Target, a Dabb family protein from Chitinophagaceae: MTHFSRRKFLGTASLATLATTAFGCISTNSRNTLQQPKQKLMHQVYYWLKNPDSEDDKQKLIKGLHELVTVKQIKYSHIGVPQVFKADDPLKNYHISLLMIFDEPSGIDEYHKDDIHQKFVKDCGGLWSKTIKFDALAV

Starting minibinder, 83 residues: PSVKEIELNQQGQLVVYLDEEENKFITLRLSEVINLSEEQLLEAIKDAIIRDDIYFESDEEKEETIQESLEDVKEVLEELKNQ

Backbone model:
Amino acid sequence: MTHFSRRKFLGTASLATLATTAFGCISTNSRNTLQQPKQKLMHQVYYWLKNPDSEDDKQKLIKGLHELVTVKQIKYSHIGVPQVFKADDPLKNYHISLLMIFDEPSGIDEYHKDDIHQKFVKDCGGLWSKTIKFDALAV
Amino acid sequence: PSVKEIELNQQGQLVVYLDEEENKFITLRLSEVINLSEEQLLEAIKDAIIRDDIYFESDEEKEETIQESLEDVKEVLEELKNQ
């Protein structure tokens, strides 16, 4: 992994680390009428609250999430808390979880553009210190 | 609110860190941005901010972060082209 400082490029990465450009040619990207895959997309987000002892902040985030999942492209949603909270596991000590299912991958792009999503980030984004996100295609 | 570090990961993504704790960041796929015009790169950064749920306390902070990200990413892309 190559790091670049803000003022000075400090990376020691060779152009060989750009071998991930082996994504191949994007020749399939030439048609606007390309039939979209019928794979559902699962979008998961785990939130860490800045103030985990604030019940008001927690409820504000939960309320915002319930409004967020009204975006019409979201076909299934789940908003939760850890069933068992393990404070000593930094990978699993999140405070709130979100799951969303879209019928196809393009749905998440429409979700990001939706005013409901933008309002959610504006209203609630100051409540969390960290998120972890996973996107997965159905098989 | 400013760009703190830019990292190129093994998946070919530039990770642009916006805080010291590395909890706030955007990602840009190098292959998609390396040959963009400045105007196109600006739009890619704005799109990443939306996609990555970046919160700003003010419109001024948002605009400052966008402009700084544009300048810093341009510098990194130029350095990568010269390697």

The starting design met the target in two regions. Binder residues 50 to 55, at the end of helix 2 and in the following loop, lay against the target's H112, H117, V121, G125, G126 and K133, with binder N23 nearby on target K130. The binder's first strand and third helix held the target's N-terminal segment, including F4, R6 and F9. Every structure here was modeled, so each effect on binding is a prediction rather than a measurement. Each step changed the incumbent, the best design so far, and was compared with it.

The first step, E79W in helix 3, was predicted to be tolerated. The glutamate had rested on target F9, whereas the tryptophan lay against target F4 in a shifted pose. Trading one aromatic partner for another brought no evident gain, and the starting design stayed.

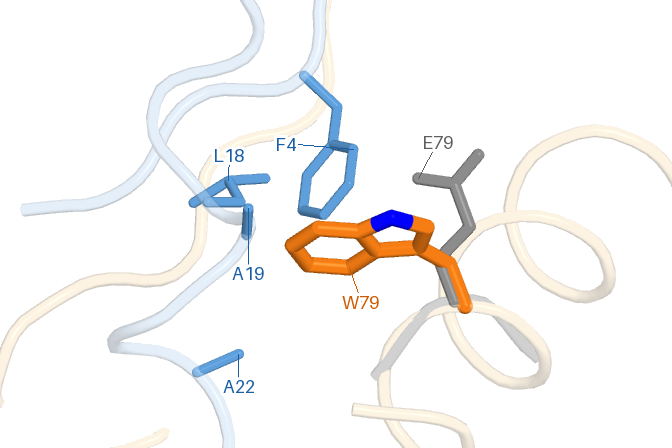
E79W near target F4, L18, A19 and A22, with the old binder laid onto the new pose, the old side chain gray, the new one orange and target residues blue. In every panel, a dashed line is a polar contact in that particular model; the text goes by what most predictions agree on, which may be fewer bonds.

Q11L, Y55S and Q83Y together scored far below the incumbent, and the complex could not be modeled reliably. Among these loop residues, Q11 had lacked a steady partner, Q83 had touched target F9, and Y55 had covered target G125 and G126. Glycines leave backbone exposed for a flat ring to lie on, so serine may have been too small, though any of the changes could have been responsible.

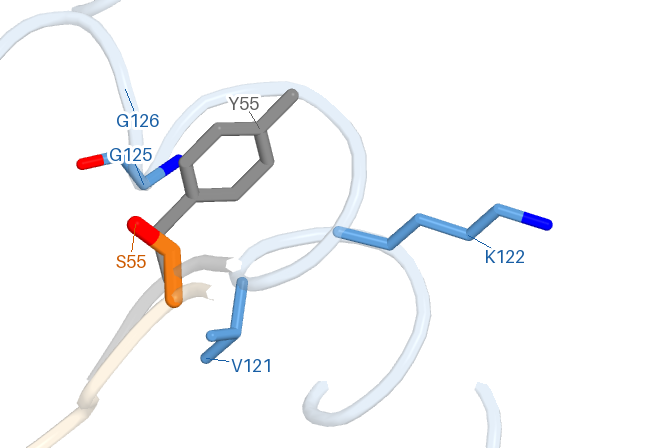
Y55S with target V121, K122, G125 and G126.

I6L with R51D scored level with the incumbent and was not kept. In strand 1, position 6 lost its packing and backbone hydrogen bond with target F4. In helix 2, D51 preserved the arginine's packing and backbone bond with target H112 and added another hydrogen bond to it. The loss and gain may have offset each other.

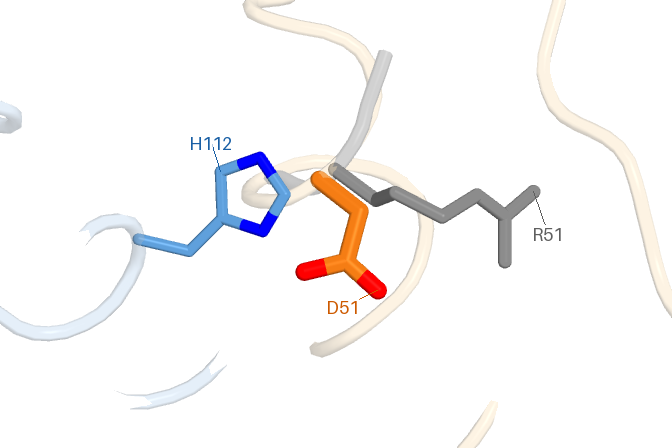
R51D beside target H112.

K4T, in strand 1, scored above the starting design and became the incumbent. The lysine had only grazed target R6, and the threonine brushed S5, R6 and R7 as the pose shifted. Such faint contacts explain little, but threonine suits strands, and removing a positive charge near arginines may have eased repulsion.

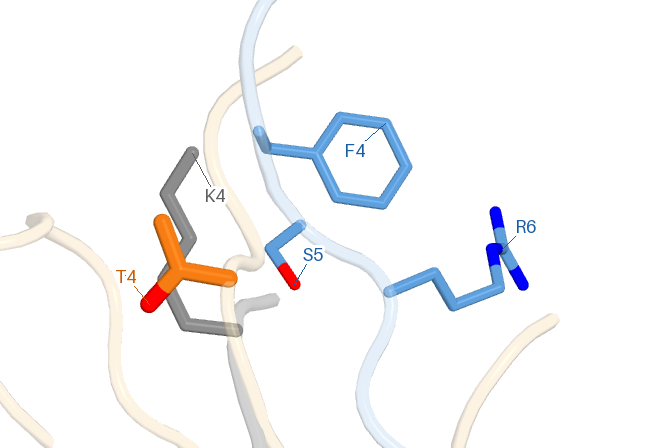
K4T with target F4, S5 and R6.

Next came I50L and D52E in helix 2, predicted to be strongly advantageous and carried forward together. I50 had packed against target H112 alone, while leucine, which branches farther from the backbone, also reached K113 and Q118. E52 retained the backbone hydrogen bond to target K133 and added a salt bridge, plausibly because glutamate is one carbon longer than aspartate. The pose adjusted, and either change or both could have supplied the gain.

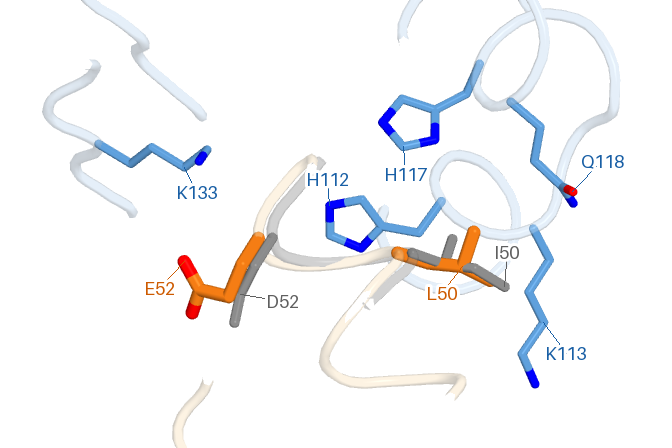
I50L and D52E among target H112, K113, H117, Q118 and K133.

R51Y was predicted to be severely damaging. Like the arginine, the tyrosine packed against target H112, and it even gained a hydrogen bond to D135. The contacts did not explain the decline, although a rigid ring may have fitted poorly between the newly changed neighbors. An extra hydrogen bond was no guarantee of a better design.

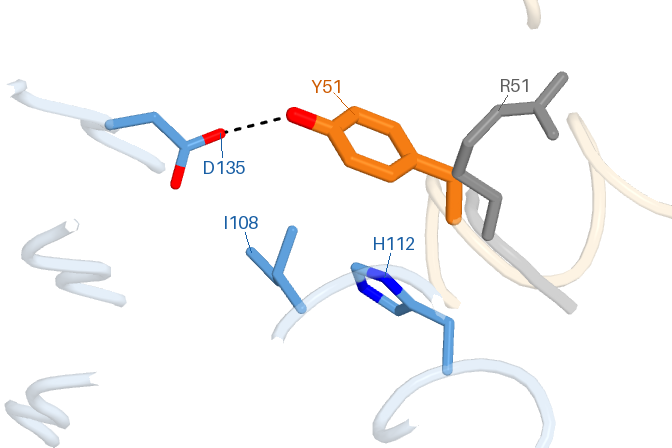
R51Y with target I108, H112 and D135.

The combination of I6V, L50I and I54Y fell far below the incumbent and yielded no dependable pose. Binder I6 had by then only skimmed target K8 and F9, and loop residue I54 had skimmed V121. Reverting position 50 removed the leucine that spanned target H112, K113 and Q118, a plausible cost, but the bulkier residue at 54 was also suspect.

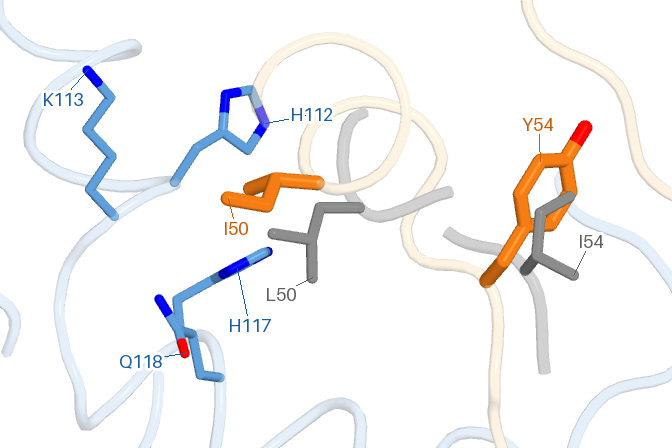
L50I and I54Y with target H112, K113, H117 and Q118.

D53Q, E68M and E79Q were predicted to do heavy damage as a set. Q53 kept the aspartate's hydrogen bond to target H117 and its packing on V121 and K133, and added a bond to Y47, but the neutral amide lost the salt bridge to K133. In helix 3, position 68 had no stable partner before or after, and Q79 loosened from target F9. The missing charge at 53 was a likely contributor.

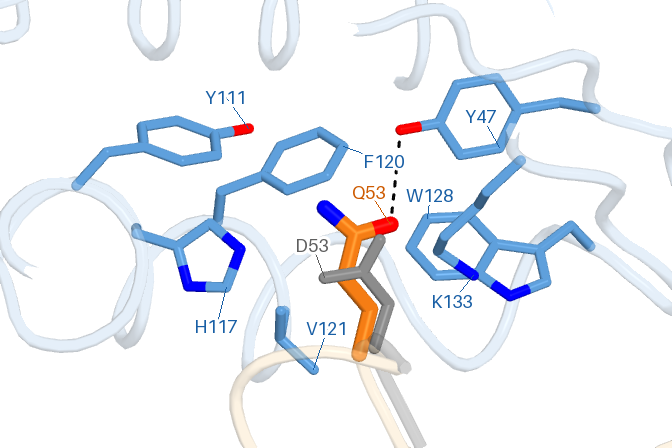
D53Q amid target Y47, Y111, H117, F120, V121, W128 and K133.

E7D was predicted to be tolerated, leaving the incumbent in place. Neither acid held a steady target contact from this strand position, so shortening the side chain presumably had little to disturb.

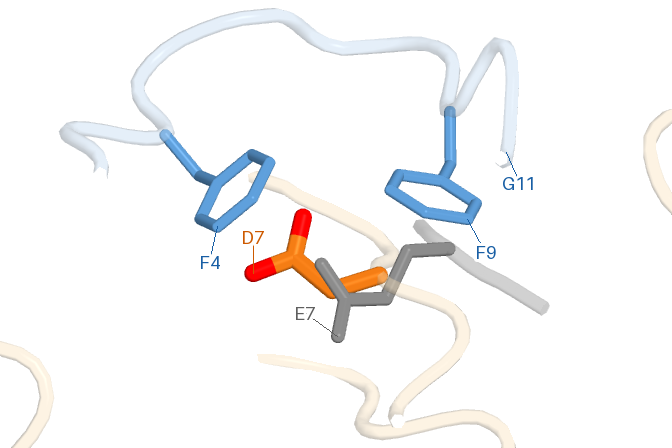
E7D with target F4, F9 and G11.

Pairing D53Y with V76M scored far lower, and no convincing pose emerged. V76 in helix 3 had packed on target F9, while D53 had engaged H117, V121 and K133. A large, uncharged ring could not reproduce that salt bridge and may have crowded the site, though the methionine's share remained unknown.

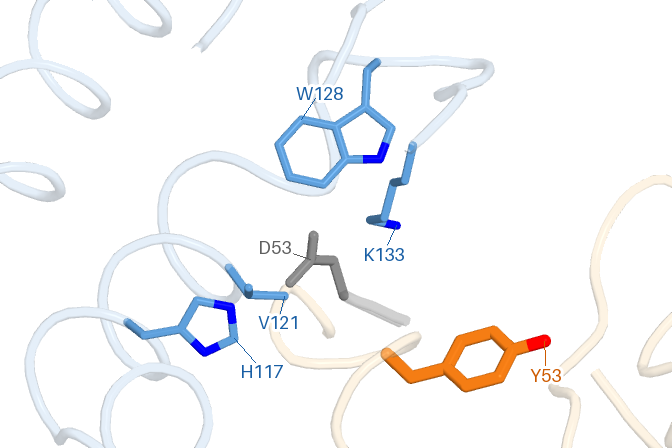
D53Y with target H117, V121, W128 and K133, the variant laid onto the earlier design's pose.

L8D, E52Q and E68L were jointly predicted to be very damaging, and the binder adopted a different pose. Putting an acid at strand position 8 cost the leucine's packing on target A13. Q52 kept the backbone bond to target K133 and leaned on H112, but lost the salt bridge, while position 68 remained unengaged. Losing either the nonpolar contact or the charge pair could have mattered.

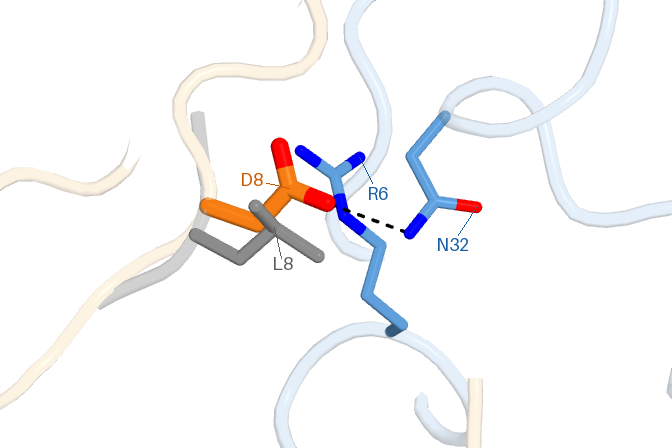
L8D with target R6 and N32, the old binder laid onto the new pose.

L30S, in helix 1, scored about even with the incumbent and was set aside. The pose moved somewhat, but neither residue made a lasting target contact, consistent with a position that contributed little to the interface.

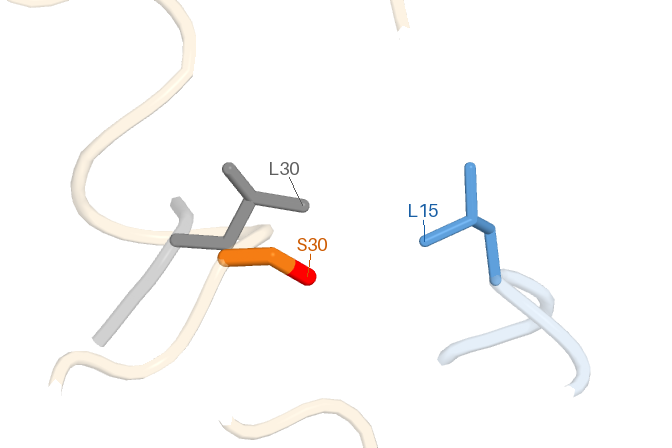
L30S near target L15.

V76L was also predicted to be tolerated, without displacing the incumbent. The valine's packing on target F9 disappeared as the pose shifted, and leucine found no replacement, suggesting that this contact was dispensable.

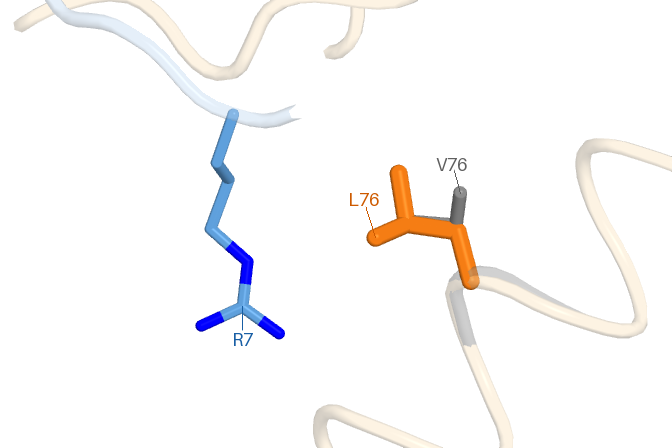
V76L with target R7, the old binder laid onto the new pose.

With V3W, T4R and L50E, the design scored far below the incumbent. Binder position 3 stayed free of the target, and R4 merely brushed target F4. E50 exchanged the leucine's broad packing for a hydrogen bond to target Q118, while binder R51 regained a backbone bond to H112. These polar gains may have been poor compensation for lost nonpolar contact, and restoring a positive charge at position 4 may have hurt too.

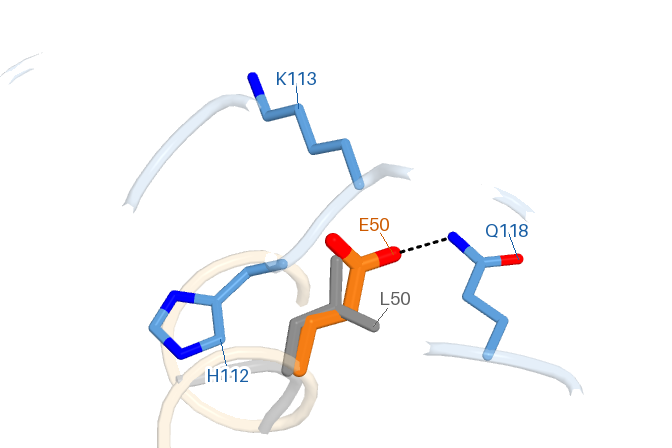
L50E with target H112, K113 and Q118.

T4Q, E52D and E68L proved severely damaging in the prediction, leaving the binder without a reliable placement. Neither T4 nor E68 had been holding the target, whereas E52 had formed a salt bridge with target K133. The earlier aspartate at 52 had lacked that bridge, so shorter reach was a reasonable explanation, though not tested alone.

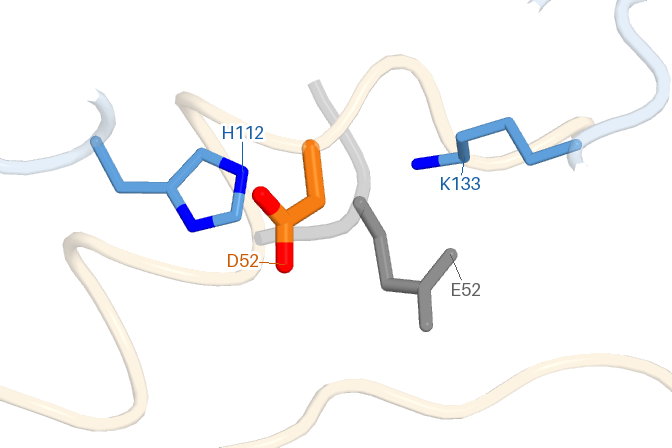
E52D with target H112 and K133.

E22K, L30S and S31K scored above the incumbent, and all three were carried forward. Loop position 22 and helix position 30 had no steady target contacts before or after, and K31 only came within light touch of target T20. Since L30S alone had been neutral, the lysines may have helped through overall charge or the shift in pose, but the contacts offered no clear explanation.

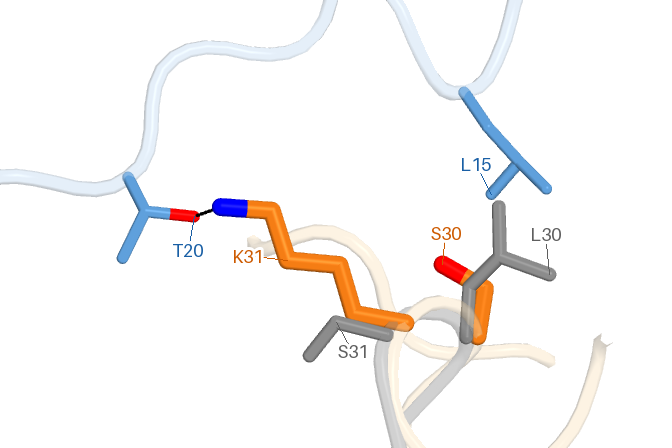
S31K and L30S with target L15 and T20.

I54F by itself was predicted to be highly damaging. Both side chains made only glancing contact with target V121, yet the pose shifted and binder N23 lost its packing on target K130. The effect seemed indirect: the ring may have disturbed the loop that presents D53 and Y55.

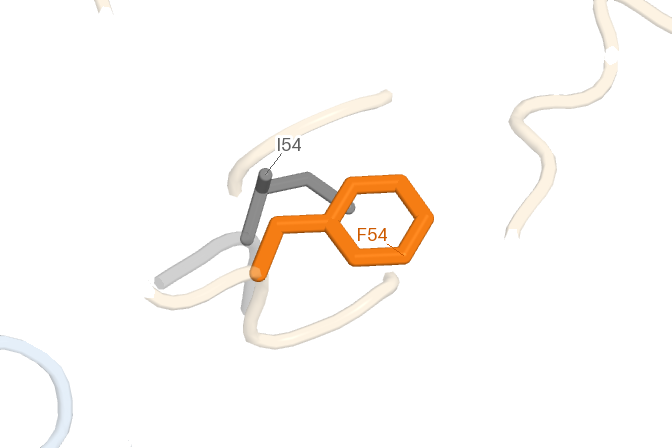
I54F, with no target residue close enough to be drawn.

N23T with I54K scored far below the incumbent and gave no trustworthy pose. N23 had rested on target K130, and I54 had lain at the fringe of V121. Threonine may have spoiled the former contact, or lysine may have unsettled the loop, and their effects could not be separated.

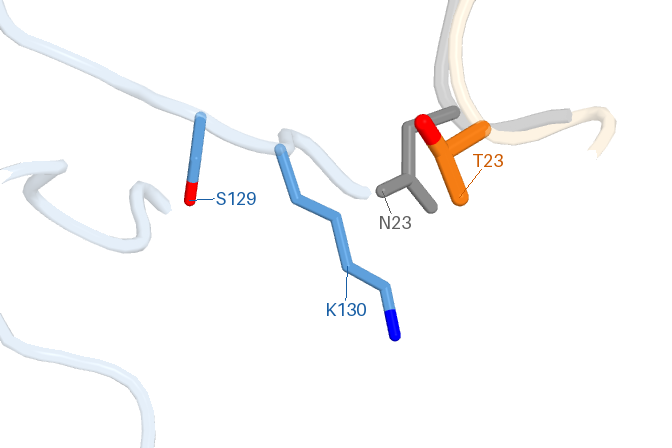
N23T with target S129 and K130, the variant laid onto the earlier design's pose.

The best design overall carried K4T, E22K, L30S, S31K, I50L and D52E. It scored far above the start and had a confidently predicted interface.

Final sequence: PSVTEIELNQQGQLVVYLDEEKNKFITLRSKEVINLSEEQLLEAIKDAILREDIYFESDEEKEETIQESLEDVKEVLEELKNQ

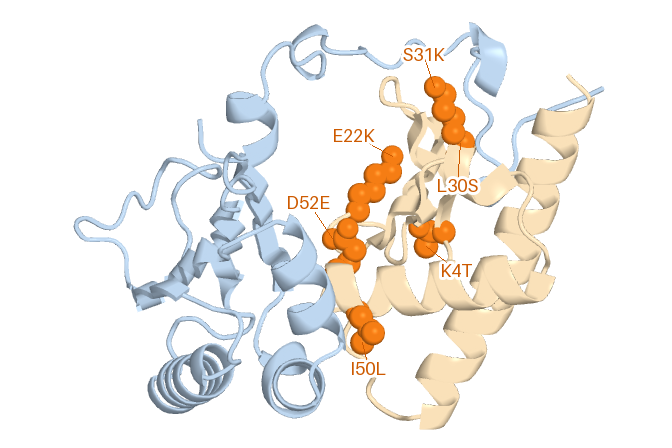
The whole final complex, with the target pale blue, the binder pale orange and side chains that differ from the start as orange spheres.

The predictions favored a compact interface carried by binder positions 50 to 53 and 55, supported by N23 on target K130. The starting contacts with the target's N-terminal segment did not persist as steady ones. The preferred arrangement had leucine at 50 across target H112, K113 and Q118, and arginine at 51 against H112, where aspartate had been tolerated in an earlier pairing. Glutamate at 52 and aspartate at 53 both paired with target K133, D53 also engaged H117 and V121, and tyrosine at 55 covered G125 and G126. Away from this patch, threonine was favored over lysine at binder position 4.

The clearest things to avoid, each tested alone, were tyrosine at 51 and phenylalanine in place of isoleucine at 54. On the less direct evidence of combined changes, the predictions also disfavored neutralizing either acid, shortening E52, replacing L50 with isoleucine or glutamate, and giving up the ring at 55.